Designing a minibinder against an HPt domain-containing protein

The target is an HPt domain-containing protein from Erysipelotrichales.

Target sequence: MMNVKECYEMFGGNYEEIMRLLMTEARVIKYLLKFRKDTCMQELTKALKEERYEDAFRYAHTLKGVSTNLMMERLVVSSCELTEALRHNETDVEDLYNNVKEDYDLIIEAIRCLEEE

Starting binder: QHYDFSRQQALDIVREEVKEKDPQLAKRLPFLDTDALVALANAVVAGKKREYIMAKIRTFLHLGKQ

Here is the predicted structure of the unmutated complex.
Amino acid sequence: MMNVKECYEMFGGNYEEIMRLLMTEARVIKYLLKFRKDTCMQELTKALKEERYEDAFRYAHTLKGVSTNLMMERLVVSSCELTEALRHNETDVEDLYNNVKEDYDLIIEAIRCLEEE
Amino acid sequence: QHYDFSRQQALDIVREEVKEKDPQLAKRLPFLDTDALVALANAVVAGKKREYIMAKIRTFLHLGKQ
Repeated sequence: MMNVKECYEMFGGNYEEIMRLLMTEARVIKYLLKFRKDTCMQELTKALKEERYEDAFRYAHTLKGVSTNLMMERLVVSSCELTEALRHNETDVEDLYNNVKEDYDLIIEAIRCLEEE
Repeated sequence: QHYDFSRQQALDIVREEVKEKDPQLAKRLPFLDTDALVALANAVVAGKKREYIMAKIRTFLHLGKQ
């Protein structure tokens, strides 16, 4: 059975800090579900495929901000690295994007396991 | 220490913290749900920096869009 603490451990987040901010697991679950519904990752993927690099920068920067707010520390690191590459007009970013996608997919999988419990 | 502010108390605390620096952001605070406002108000009274508070406001506003 997966709980909120195990969910954060699975995706490399800081459970103690998110509980300090939101105080209850119910509130943490609420914002994790809002994260799952957020389209920023899909828009980032689309922007990169379409070579819209200014939009990709904006979406990566937003994802960094959201992950920071929700204490998703692995995603903070990978999204920061992609954001900085895009800020400096680097376009050969496939490996950086793959790191973001891996960290994002861990979060989505953790949320799925949390909902089944 | 965590304080159980009412929605209006939390709104007032967060607005006072940010209104001089970013009045447009302050105008959007009523769009946040009560849980977000209470979390932010507690961060303000705990002494978190204004930039931290403002960044969290923007993220909570983003996550609140459907």

All structures and binding outcomes here are computed predictions, not laboratory measurements.

The binder's T59 hydrogen-bonds to the target's G65 backbone and rests against its V66 and N69. Is T59S likely to strengthen binding? Yes, likely, and this variant becomes the reference, the design that later rounds build on until another beats it. S59 hydrogen-bonds to target N69 instead, and the binder's A36 backbone bonds to target Y31. The smaller side chain may let the binder settle differently.

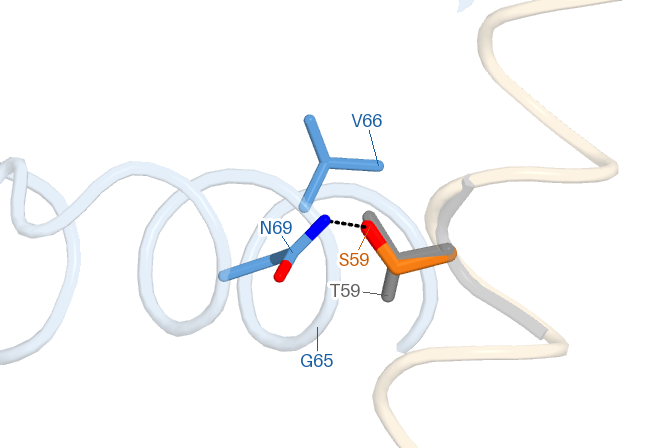
T59S beside target G65, V66 and N69, with the old side chain gray, the new one orange and target residues blue. Throughout, dashed lines are the polar contacts of just the one model drawn; the discussion ignores those that don't recur across predictions.

In helix 3, binder A39 lies against target L21. Is A39S good or bad news for binding? Bad news: predicted binding falls sharply. No reliable bound arrangement emerges, perhaps because a hydroxyl suits this greasy spot poorly.

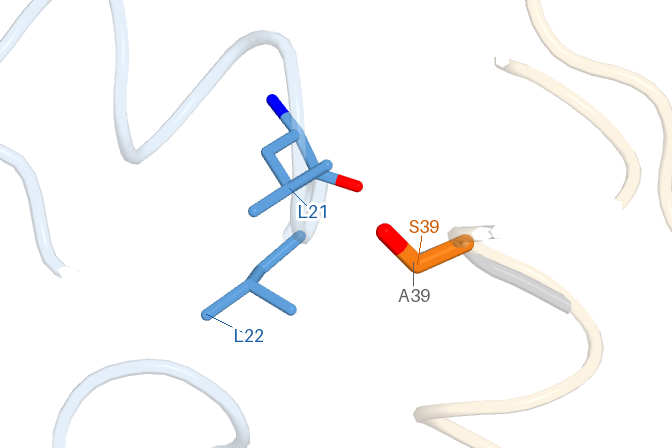
A39S overlaid on the earlier pose, near target L21 and L22.

Binder A36 bonds to target Y31, S59 to target N69, and H62 to target D38. After A36V+S59Y+H62Y, how well does the binder bind? Probably far less well than the reference. Its placement becomes uncertain. The tyrosines may crowd helix 4, though no single change can be blamed.

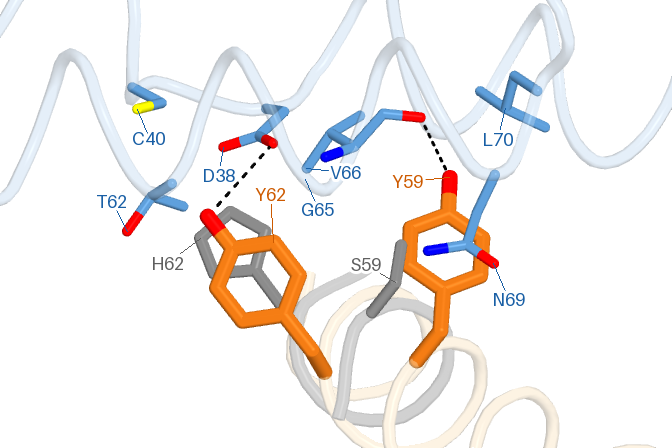
H62Y and S59Y with target D38, T62, V66 and N69.

Binder L11 and A55 make no lasting target contact, while S59 bonds to target N69. Is L11I+A55S+S59T a good or bad idea for binding? A good one: predicted affinity rises, making this the reference. I11 stays off the interface, S55 and the restored T59 both hydrogen-bond to target N69, and T59 regains target V66. The serine's bonds plausibly help, but its effect is not isolated.

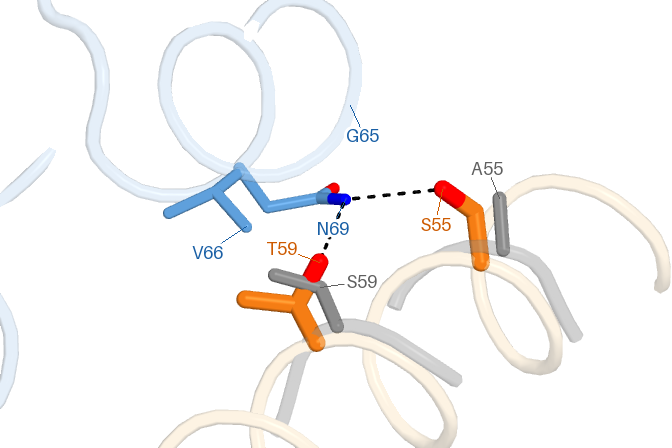
S59T and A55S with target G65, V66 and N69.

Binder D33 and D35 form salt bridges to target K30, with D35 also reaching target R27, and binder F60 leans on target Y31. Does D33E+D35T+F60I improve the fit? No, modelled binding is much worse, with no dependable pose. Disturbed charge pairing or the missing aromatic ring could be responsible.

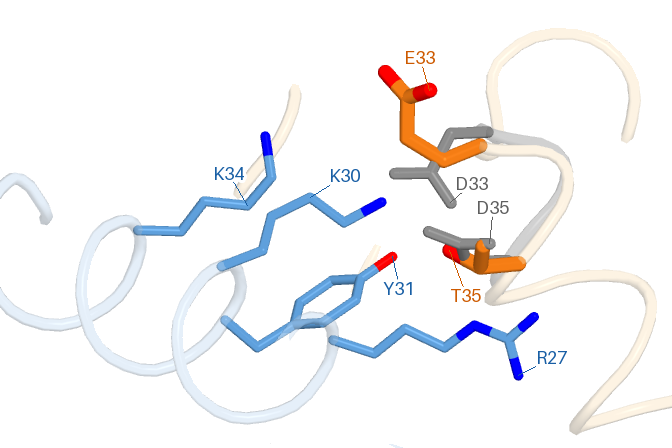
D35T and D33E overlaid on the earlier pose, near target R27, K30, Y31 and K34.

Binder H2 touches target M23, while S55 and T59 bond to target N69. Is H2L+S55L+T59Q better than, worse than or the same as the reference? It is predicted to be far worse. The complex is too uncertain to read, but larger side chains may disrupt the hydrogen bonding around N69.

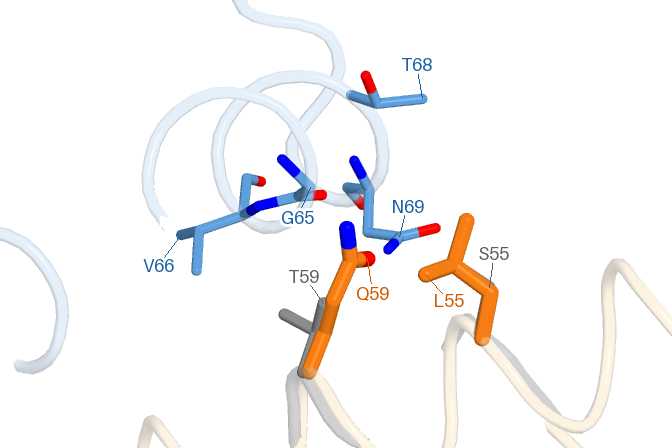
T59Q and S55L overlaid on the earlier pose, near target G65, V66, T68 and N69.

Binder T59 meets target V66 and N69, F60 meets target Y31, and Q66 meets target K37 and D38. Is T59L+F60Y+Q66S likely to strengthen binding? No, it probably weakens it greatly, leaving no clear docking. Leucine cannot replace threonine's side-chain hydrogen bond, and tyrosine adds a hydroxyl to a largely nonpolar site; either might matter.

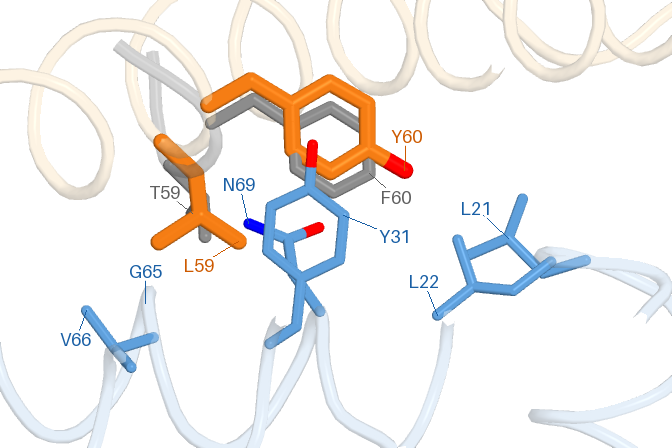
T59L and F60Y with target L21, L22, Y31, V66 and N69.

Binder A36 grazes target Y31, while S55 and H62 hydrogen-bond to target N69 and D38, respectively. Is A36S+S55A+H62E good or bad news? Bad news: binding is expected to suffer heavily. No trustworthy pose appears. Glutamate may repel D38, and losing the S55 hydroxyl may add to the cost.

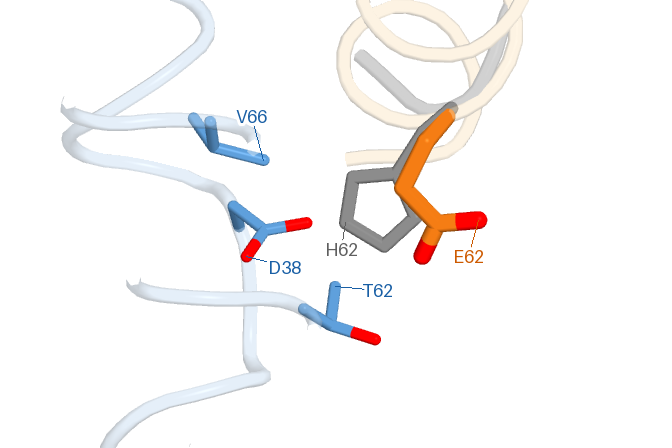
H62E overlaid on the earlier pose, near target D38, T62 and V66.

The binder's terminal Q66 touches target K37 and hydrogen-bonds to target D38. After Q66R, how well does it bind? Probably less well than before. R66 finds no lasting partner here, so the loss of glutamine's contacts may explain the drop.

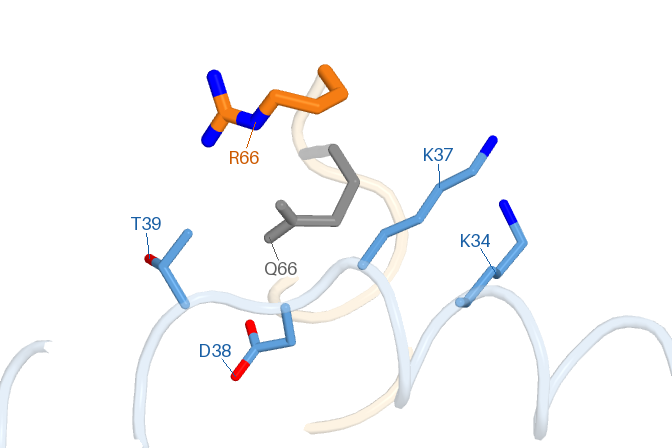
Q66R with target K34, K37, D38 and T39.

In helix 4, binder K56 lies against target L21 and N69, hydrogen-bonding to the latter. Is K56V a good or bad idea? A good one: computed affinity rises, and this becomes the reference. V56 keeps both neighbors without the hydrogen bond, and binder N42 now reaches target M23. A compact, uncharged side chain probably sits more comfortably beside L21.

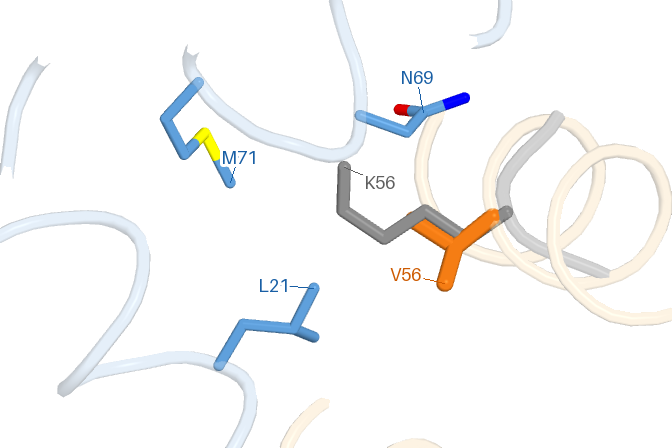
K56V with target L21, N69 and M71.

From a loop, binder D33 forms a salt bridge with target K30 and a hydrogen bond with target Y31. Does D33L improve complementarity? No, predicted binding worsens. L33 only brushes target K30, Y31 and K34. Binder D35 picks up the Y31 bond but loses its bridge to target R27. This basic patch seems to prefer an acidic partner.

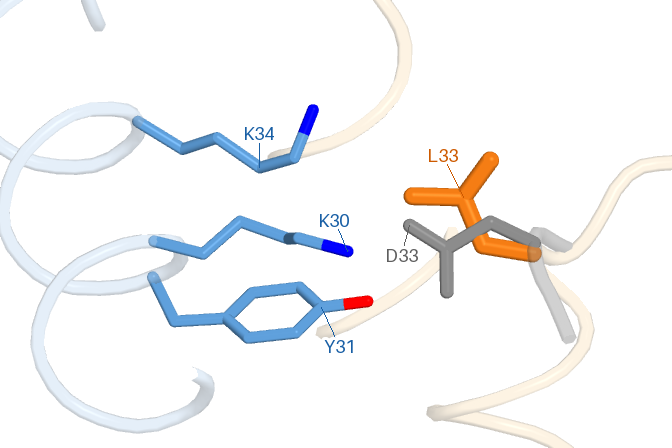
D33L with target K30, Y31 and K34.

Binder D35 pairs with target R27 and K30, Y52 skims target L21 and M71, and Q66 touches target K37. Is D35Q+Y52V+Q66R better, worse or the same for binding? Much worse, by prediction. Q35 still touches R27 but forms no salt bridges, V52 has no stable contact, and binder D33 loses its bond to target Y31. R66 does bridge to target D38 this time, apparently without making up for the losses.

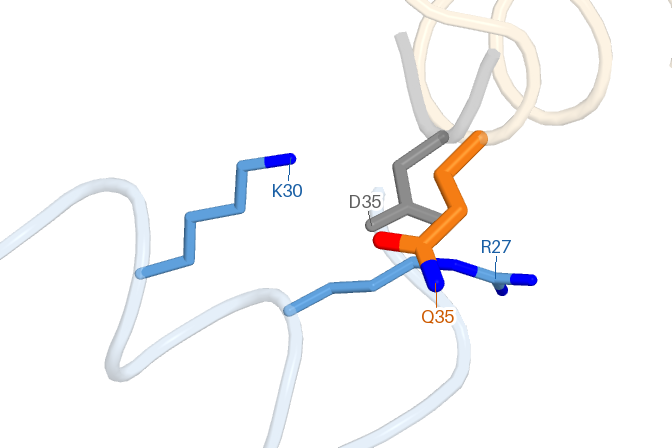
D35Q with target R27 and K30.

Binder H2 sits in a loop against target M23. Is H2Y likely to strengthen binding? No, it is probably neutral, so the reference stands. Y2 keeps M23 and hydrogen-bonds to target R27, but binder N42 and F60 lose touch with target M23 and L22, respectively. Gains and losses may cancel.

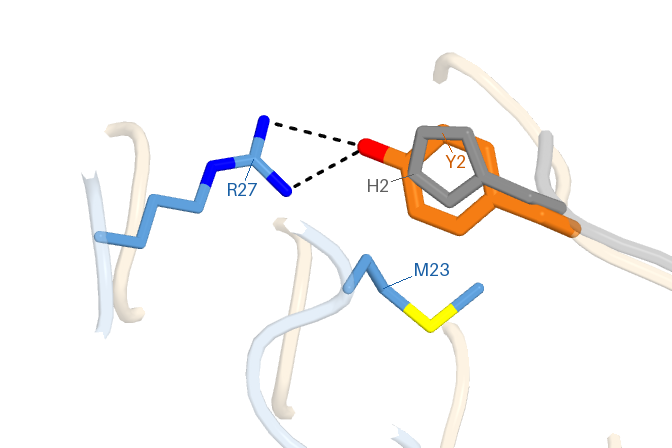
H2Y with target M23 and R27.

In helix 4, binder F60 nestles against target L22 and Y31. Is F60W good or bad news? Bad news: predicted binding drops steeply. W60 additionally reaches target L21 and L70, but binder V56 and L63 lose those respective contacts, and binder D33 loses its bond to Y31. The larger ring may wedge its neighbors away.

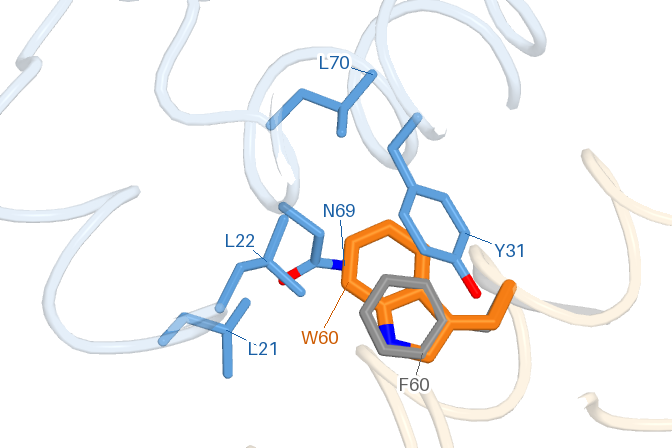
F60W with target L21, L22, Y31, N69 and L70.

Binder A39 fits against target L21 and L22, A36 grazes target Y31, and Y52 skims target L21 and M71. After A36R+A39R+Y52A, how well does the binder bind? Probably far less well, and no convincing complex forms. Long, charged arginines may fit poorly where alanines face leucines and a nearby basic patch.

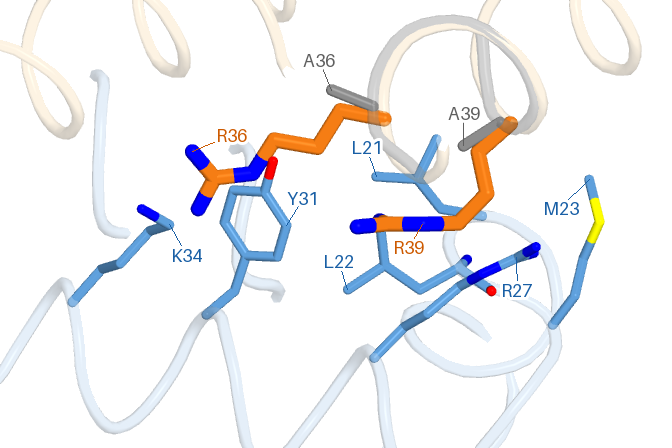
A39R and A36R overlaid on the earlier pose, near target L21, L22, R27 and Y31.

Binder D33 pairs with target K30, N42 touches target M23, and L63 sits among target K34, D38, V66 and L70. Is D33N+N42D+L63I a good or bad idea? A bad one: expected binding falls greatly, and the pose is unresolved. A lost salt bridge, a charge beside methionine and isoleucine's different branching are all possible causes.

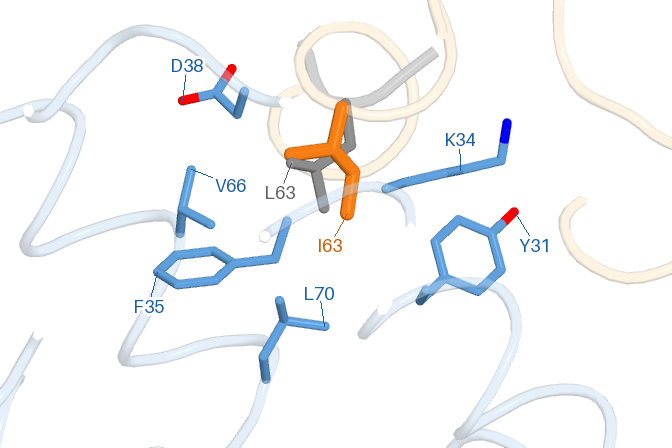
L63I with target K34, F35, D38, V66 and L70.

Binder S55 bonds to target N69, F60 contacts target L22 and Y31, and G64 just reaches target K34. Does S55A+F60S+G64L improve the fit? No, modelled binding is far worse, without a credible placement. Removing both the aromatic ring and the S55 hydroxyl plausibly costs packing and hydrogen bonding together.

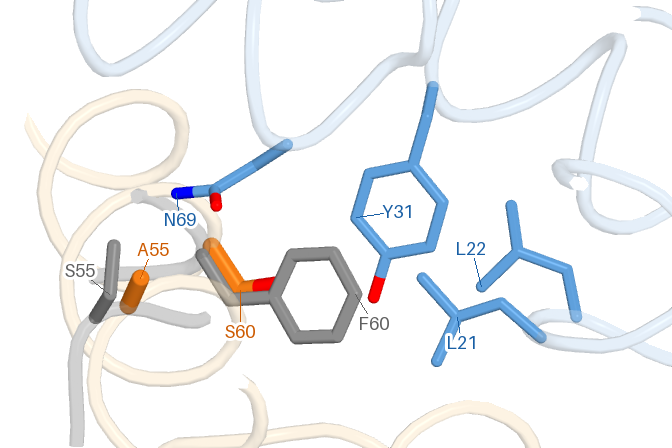
F60S and S55A with target L21, L22, Y31 and N69.

The best design overall carries L11I+A55S+K56V, with T59 back as it began. It is predicted to bind far better than the start, through a confidently modelled interface.

Final binder: QHYDFSRQQAIDIVREEVKEKDPQLAKRLPFLDTDALVALANAVVAGKKREYIMSVIRTFLHLGKQ

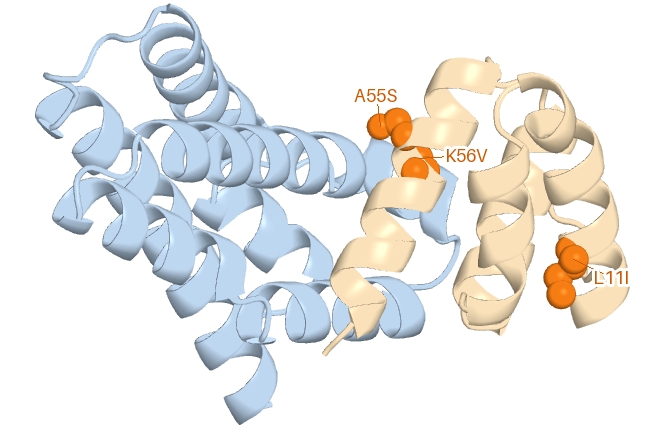
The final complex, with the target pale blue, the binder pale orange and side chains that differ from the start as orange spheres.

The predictions favor acidic binder residues at 33 and 35, facing target R27 and K30. Against the target's nonpolar surface of L21, L22, Y31, V66 and L70, they favor closely sized hydrophobic side chains: alanine at 39, valine at 56, phenylalanine at 60 and leucine at 63. Small hydroxyl-bearing residues at 55 and 59 suit target N69, while binder H62 and Q66 suit the area around target K37 and D38. The evidence for binder positions 35, 55, 62 and 63 comes from contacts and combined changes, so it is less certain. Position 2 tolerates tyrosine as well as histidine.

The predictions argue against a polar side chain at 39, tryptophan at 60, arginine at 66 and removing the charge at 33. Every combination with a bulky residue at 59 also fares poorly.